Substitutions in an antibody Fv directed at a DUF7848 domain-containing protein

The Fv covered a surface of the DUF7848 domain-containing protein made up of a long loop, the adjoining strands and one side of a helix. This surface mixed charged and aromatic side chains with exposed backbone.

Target: MSPRAVVRYVAHTVRHAPEGGITYEVFCSAYRCGAESGPQDAQEAAQDWALRHTGRTGHDLFRRVFTDHARVTRTDGPSHDPGRVGPGGGGRP

Starting Fv: VH: EVQLVESGGGLVQPGGSLRLSCAASGFDLDDSVIHWVRQAPGKGLEWVARINPDNGYARYADSVKGRFTISADTSKNTAYLQMNSLRAEDTAVYYCARQPFGSPYSTDNREYWGQGTLVTVSS VL: DIQMTQSPSSLSASVGDRVTITCRASQDLSLLLNGELAWYQQKPGKAPKLLIYWADILESGVPSRFSGSGSGTDFTLTISSLQPEDFATYYCQQRSPRLSTFGQGTKVEIK

Modelled complex:
Amino acid sequence: MSPRAVVRYVAHTVRHAPEGGITYEVFCSAYRCGAESGPQDAQEAAQDWALRHTGRTGHDLFRRVFTDHARVTRTDGPSHDPGRVGPGGGGRP
Amino acid sequence: EVQLVESGGGLVQPGGSLRLSCAASGFDLDDSVIHWVRQAPGKGLEWVARINPDNGYARYADSVKGRFTISADTSKNTAYLQMNSLRAEDTAVYYCARQPFGSPYSTDNREYWGQGTLVTVSS
Amino acid sequence: DIQMTQSPSSLSASVGDRVTITCRASQDLSLLLNGELAWYQQKPGKAPKLLIYWADILESGVPSRFSGSGSGTDFTLTISSLQPEDFATYYCQQRSPRLSTFGQGTKVEIK
């Protein structure tokens, strides 16, 4: 008769995955306008689009969307991944 | 005075290609979002694609992604729908429609639709 | 993906009747990026005509007998006193920058 297994929780970290980058988008919130910047690789590009849109339309409220990836890494001992750099965030653009 | 006129519809064989045009008058194309919406004979409305002509960014329905390309030429005040790899289920009347930004500098901020152009995909 | 389900699929009514058409979204539209609800009228052989946008805002030039209401997943188009020119098919549409979906339509016929 097999002994009952012991269950324990394994520690993990959640960090930004820099290989996915960050996507920046803005959407005009004016009723029925429907205008958008589209996905941009730089925050300034999305902001510049919004400023031009405001100049053209007078619309001044925008929803901003930032999209990145996260990585979950198991951390239950250095011997499992001895070459891994310690916990830390990726650079930001 | 605001008008949209679709053209370029017709009969095409499965696997063929067709380019639709949507000529705008009475407003500047880049003050609006431009849509294509289709309606199969006896059926309801199906959204196909949209474009922001001011920056060229486009979005597509899943049913046409990879086969259709929406574009705009603001110098000609015209939007286009390039349809490739056509299938029988693409048979429909195709409408273009204006979703205006709603600028206080515009004299007409109403949504307008063209009268449609028929695309028939048949052997 | 968002599905829009209209009810009823068709109805018969007399001139002067109050007509109500409902539209149900498969997801709460307030959770969509700039999600909104529009209503259209389409007569045979004609392009659709916008009646209502943002659930309850009447498009310019549309008669005041048309009104919209609702939020979240449940929306209603009301015609307060049906006129002969109102016999048509009505569509709801979920609109957001990322995706748009029409309901299947409701045909309004004269009794």

All structures and binding outcomes were computed, and none was tested by experiment. Binder residues carry the prefix H: (heavy chain) or L: (light chain), and target residues carry none. Numbering is sequential along each chain and follows no antibody scheme. The parent at each step was the best design up to that point.

Step 1. H:Y57N + H:P100V replaced a tyrosine lying against Glu36, Gly38 and Pro39 and a proline that grazed Arg32 and Cys33. In predicted binding, this was a large setback, and the starting design was kept. The variant could not be placed reliably on the target. Loss of ring packing or a change in CDR-H3 shape may have been responsible.

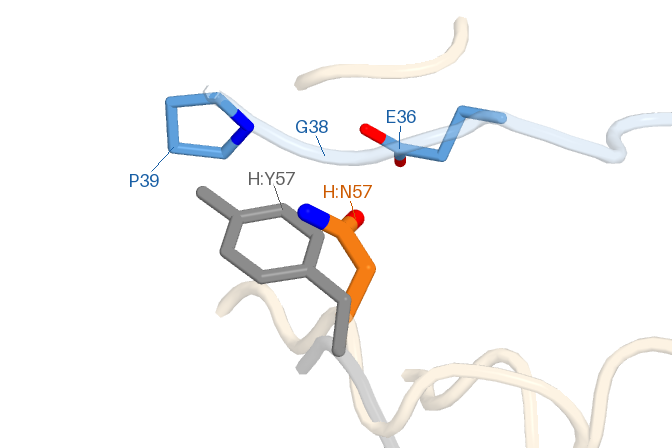
H:Y57N overlaid on the parent's pose near Glu36, Gly38 and Pro39, with the old side chain gray, the new one orange and target residues blue. These views use one predicted model apiece and draw its polar contacts as dashes; the description keeps to bonds found in a majority of the models.

Step 2. H:F101Q + H:G102A altered two CDR-H3 residues that made backbone hydrogen bonds to His59. H:Phe101 also rested on Cys33, Ala35, His53 and Thr57. The change hurt predicted binding and was dropped. The resulting pose was uncertain, but polar glutamine was plausibly a poor replacement for the phenyl ring.

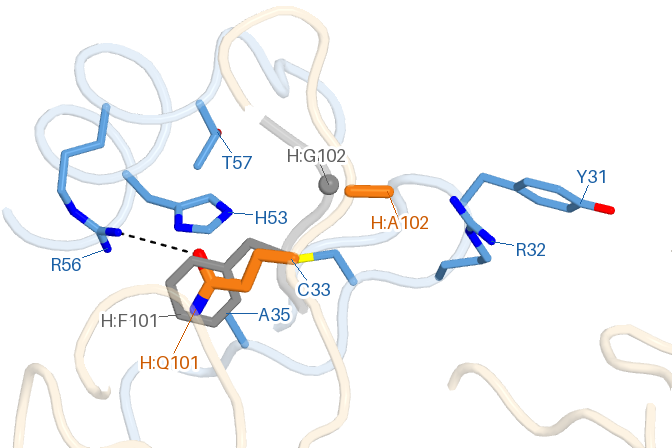
H:F101Q + H:G102A with Cys33, Ala35, His53 and Thr57.

Step 3. H:N52Q lengthened a CDR-H2 side chain that hydrogen-bonded to the Glu36 backbone. In this binder, the substitution greatly boosted predicted binding, and the variant became the parent. H:Gln52 kept the bond and added packing against Ala35 and Glu36. Its extra methylene probably improved the fit to the loop, outweighing contacts lost elsewhere with Gly34, His59 and Val65.

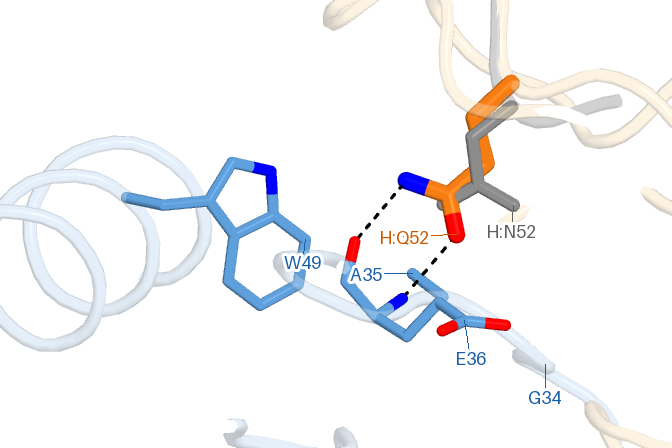
H:N52Q with Gly34, Ala35, Glu36 and Trp49.

Step 4. H:Y57H exchanged the ring covering Glu36, Gly38 and Pro39. The modelled complex seemed just as tightly bound, and the parent was retained. H:His57 preserved that packing and hydrogen-bonded to Glu36, suggesting that a smaller aromatic ring could do the same job.

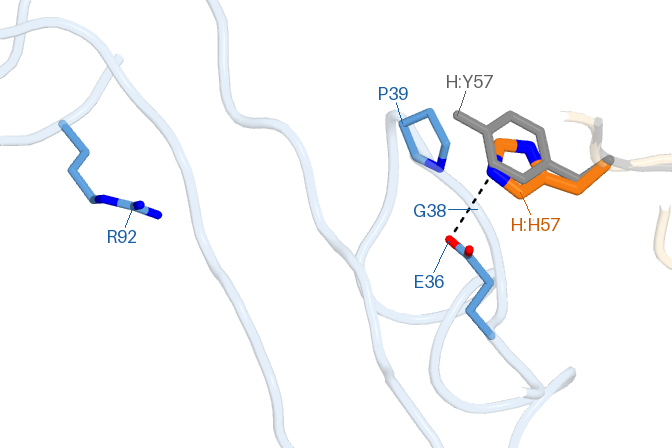
H:Y57H beside Glu36, Gly38 and Pro39.

Step 5. H:Y57L + H:G102A + H:S103A changed the same tyrosine, the glycine bonded to His59 and a serine touching Thr57. Predicted association was disfavored relative to the parent, which was kept. Both alanines maintained the earlier contacts, and H:Asp31 gained a salt bridge to Arg56, but H:Leu57 missed Pro39. A flat ring may suit that proline better, although the leucine was not tested alone.

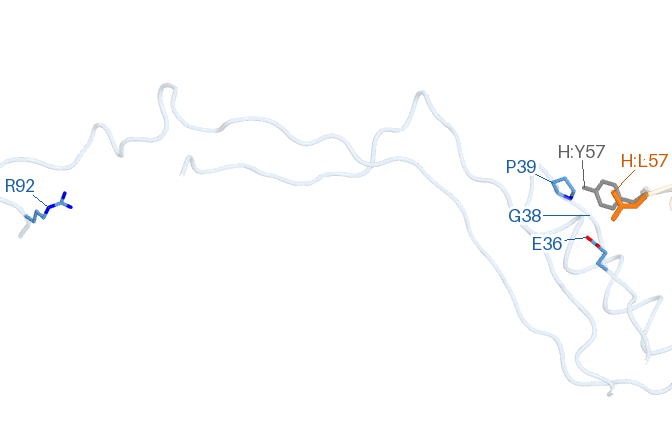
H:Y57L beside Glu36, Gly38 and Pro39.

Step 6. H:Y57W + H:S103T + L:Y53F again varied the residues on Glu36, Gly38, Pro39 and Thr57, along with a framework tyrosine lying against Arg32. In terms of predicted binding, the variant fell behind the parent and was discarded. All three positions kept their packing, and H:Trp57 added a hydrogen bond to Glu36, so the contacts did not explain the decline.

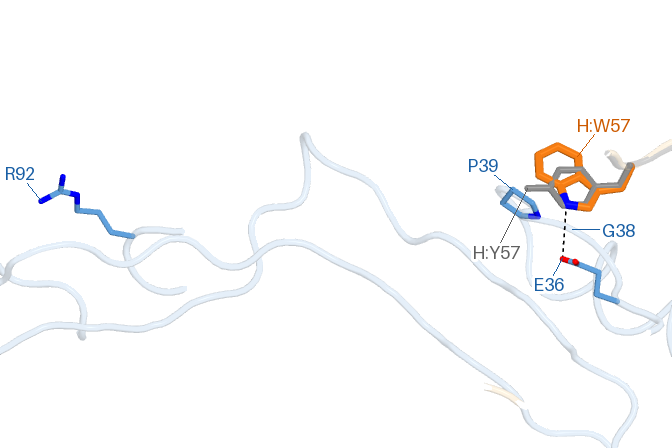
H:Y57W beside Glu36, Gly38 and Pro39.

Step 7. L:L33V + L:N34I replaced a CDR-L1 leucine touching Phe27 and Arg63 and an asparagine bonded to the Cys28 backbone. The change helped predicted binding and was carried forward. L:Val33 met Phe27 and Val65, L:Ile34 traded the hydrogen bond for packing against Phe27, Ser29 and Arg63, and L:Arg98 also reached Phe27. Fuller nonpolar coverage of that ring was a likely benefit of the pair.

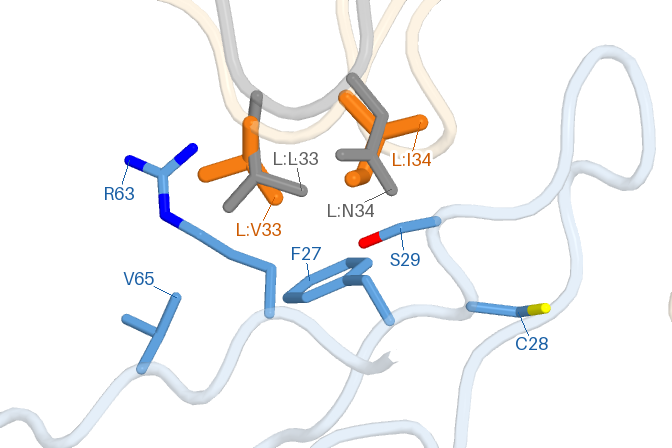
L:L33V + L:N34I with Phe27, Cys28, Ser29, Arg63 and Val65.

Step 8. H:D30Y + L:E36D + L:R95N altered an aspartate joined to Arg56 by a salt bridge and a backbone hydrogen bond, a glutamate that scarcely reached Arg32, and an arginine close to Arg32. The modelled complex seemed more tightly bound, and this variant became the parent. H:Tyr30 lay against Arg56. L:Asp36 and L:Asn95 both contacted Arg32, which formed salt bridges with L:Asp36 and H:Glu111 while releasing L:Glu59 and H:Asn109. Better charge pairing around Arg32 probably contributed, though no single substitution could be credited.

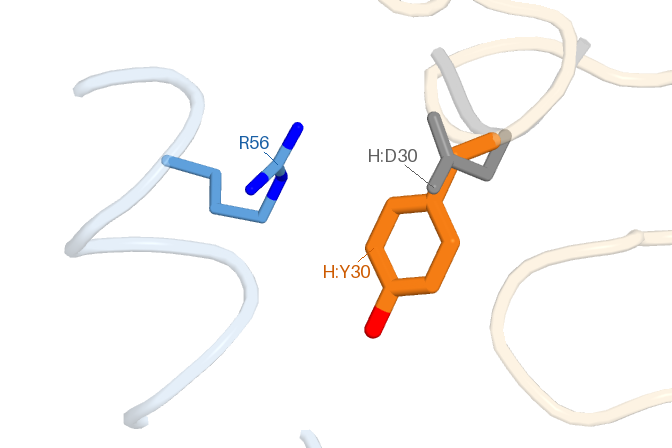
H:D30Y next to Arg56.

Step 9. H:Y30E + H:R59H + H:F101I replaced the tyrosine on Arg56, an arginine paired with Glu25 and Glu36, and the phenylalanine spanning Cys33, Ala35, His53 and Thr57. Predicted association was strongly disfavored, and the parent stood. H:Glu30 made a backbone hydrogen bond to Arg56, H:His59 offered only a hydrogen bond to Glu36, and H:Ile101 no longer reached His53 or Thr57. The bonds to Trp49 and target His59 also disappeared. The lost salt bridges and helix packing were both plausible causes.

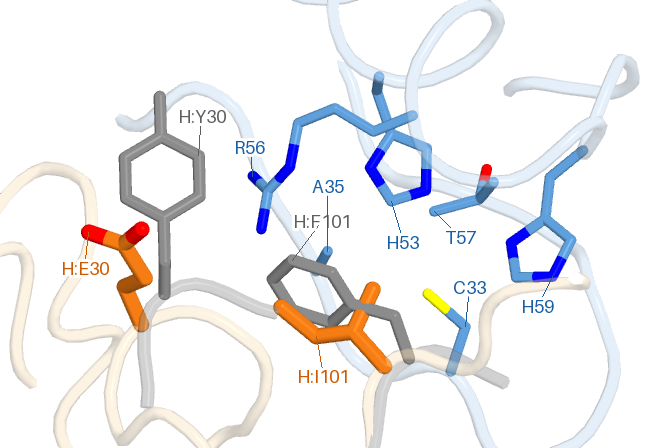
H:Y30E + H:F101I with Cys33, Ala35, His53, Arg56 and Thr57.

Step 10. H:G102R + L:I34N + L:A55T changed the glycine bonded to His59, the isoleucine on Phe27 and an alanine with no lasting target contact. In predicted binding, this was neither a gain nor a loss, and it was not adopted. H:Arg102 kept the backbone bond and leaned on Arg32 despite their like charges, L:Asn34 regained the Cys28 bond, and L:Thr55 stayed clear of the target. New contacts from H:Ser103 to Thr57 may have offset those that L:Val33 lost.

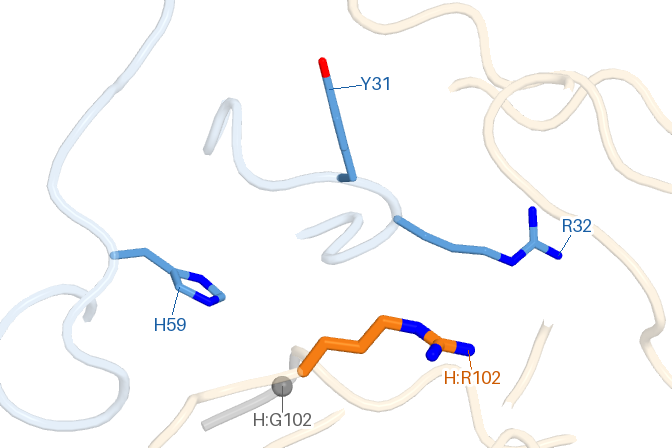
H:G102R with Tyr31, Arg32 and His59.

Step 11. L:V33I enlarged a residue that touched Phe27, Arg63 and Val65 and made a backbone hydrogen bond to Arg63. The change was neutral for predicted binding and was set aside. L:Ile33 reproduced those contacts, so the site apparently accepted either β-branched side chain.

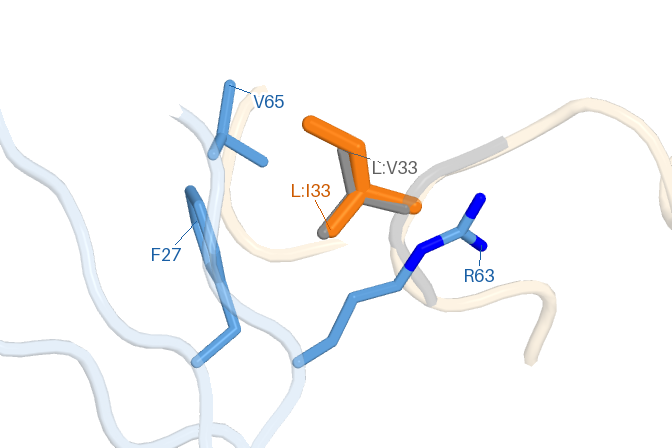
L:V33I against Phe27, Arg63 and Val65.

Step 12. H:P104I + L:V33I combined that substitution with replacement of a proline in marginal contact with Thr57. The pair did not appreciably alter predicted binding, and the parent remained. L:Ile33 behaved as before. H:Ile104 formed a main-chain hydrogen bond with Thr57 and touched Gly58, and its neighbors gained packing there. Losing the rigidity of proline may have cancelled these gains.

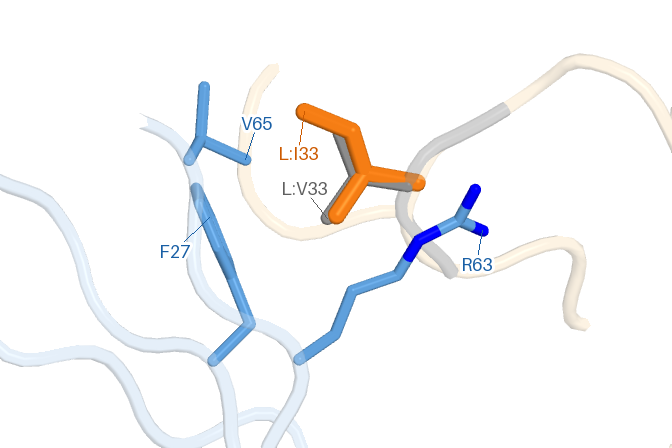
L:V33I with Phe27, Arg63 and Val65.

Step 13. H:Y30D + H:S103D + L:N95R reverted the residues lying on Arg56 and Arg32 and replaced a serine that brushed Arg56 and Thr57. The modelled complex seemed more loosely bound, and the variant was dropped. H:Asp30 recovered its bonds to Arg56 and H:Asp103 touched Thr57, but H:Asp31 lost its salt bridge. L:Arg95 hardly contacted Arg32, which switched from H:Glu111 back to L:Glu59. This was consistent with a cost for positive charge at L:95, although that effect was not isolated.

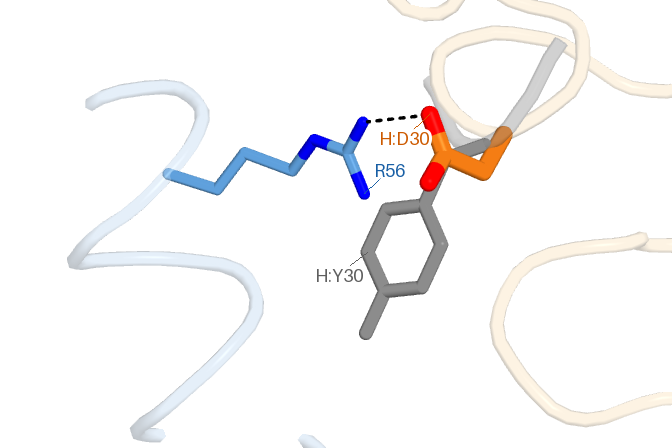
H:Y30D next to Arg56.

Step 14. H:G102R + L:V33I revisited the glycine bonded to His59 and the valine on Phe27, Arg63 and Val65. Predicted association was on par with the parent, which was retained. Both positions kept their contacts, H:Arg102 again lay against Arg32, and H:Ser103 and H:Tyr105 engaged Thr57. The added contacts may have been balanced by repulsion between the arginines.

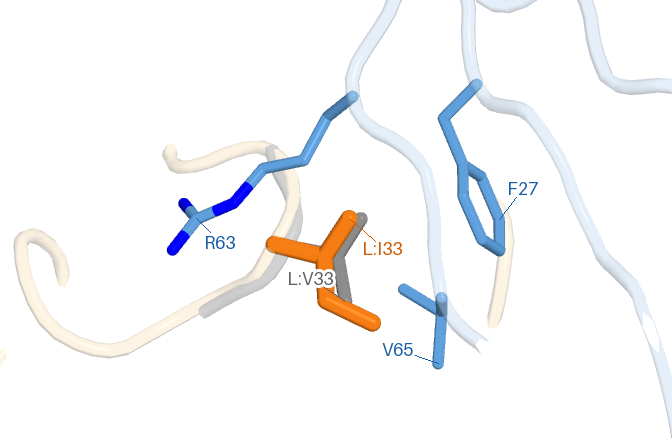
L:V33I near Phe27, Arg63 and Val65.

Step 15. H:D54S + L:I34L + L:Y53L replaced an aspartate hydrogen-bonded to Trp49, the isoleucine on Phe27 and the tyrosine against Tyr31 and Arg32. In predicted binding, this was a setback, and it was not kept. H:Ser54 made no stable contact, and L:Leu53 lost Tyr31. L:Leu34 touched Phe27 and Ser29, but L:Leu32 and L:Val33 let go of Arg63. Any of these losses could have contributed.

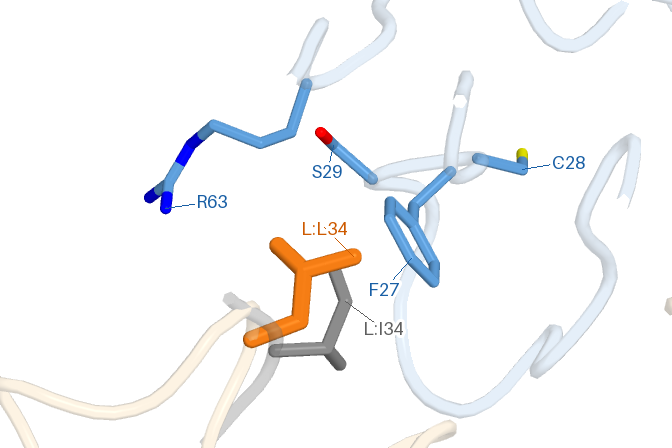
L:I34L with Phe27, Cys28, Ser29 and Arg63.

The best design overall came from step 8 and carried H:D30Y + H:N52Q + L:L33V + L:N34I + L:E36D + L:R95N. Its interface was modelled with confidence, and its predicted binding was far better than that of the starting Fv.

Final Fv: VH: EVQLVESGGGLVQPGGSLRLSCAASGFDLYDSVIHWVRQAPGKGLEWVARIQPDNGYARYADSVKGRFTISADTSKNTAYLQMNSLRAEDTAVYYCARQPFGSPYSTDNREYWGQGTLVTVSS VL: DIQMTQSPSSLSASVGDRVTITCRASQDLSLLVIGDLAWYQQKPGKAPKLLIYWADILESGVPSRFSGSGSGTDFTLTISSLQPEDFATYYCQQNSPRLSTFGQGTKVEIK

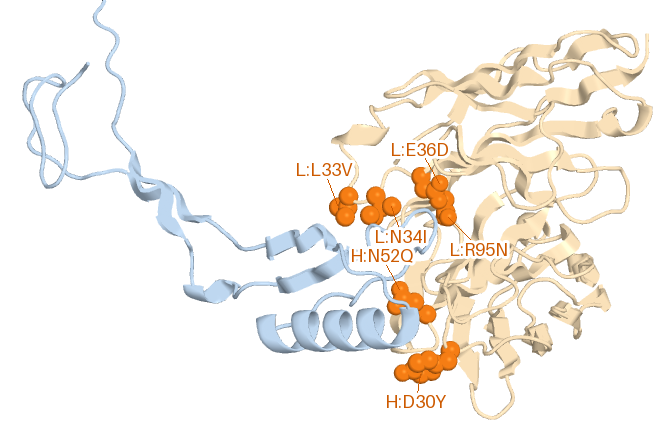
The final complex, with the target pale blue, the binder pale orange and the side chains that differ from the start shown as orange spheres.

Along the target loop, the predictions favored glutamine at H:52, the only substitution to give a gain on its own, probably because it combined a backbone hydrogen bond with packing. The best designs also kept tyrosine or histidine at H:57 over Pro39, arginine at H:59 against Glu25 and Glu36, and phenylalanine at H:101 between loop and helix. As groups, the predictions favored β-branched nonpolar residues at L:33 and L:34 over Phe27, and an acidic L:36 and neutral L:95 around Arg32 together with tyrosine at H:30 on Arg56.

Extra bulk at L:33, H:102 or H:104 could be tolerated but brought no predicted gain. The disfavored combinations removed aromatic rings from H:57, H:101 or L:53, placed tryptophan at H:57, gave up the polar contacts of H:Arg59 or H:Asp54, or restored arginine at L:95. Each of these came with other substitutions, so its individual cost remained uncertain.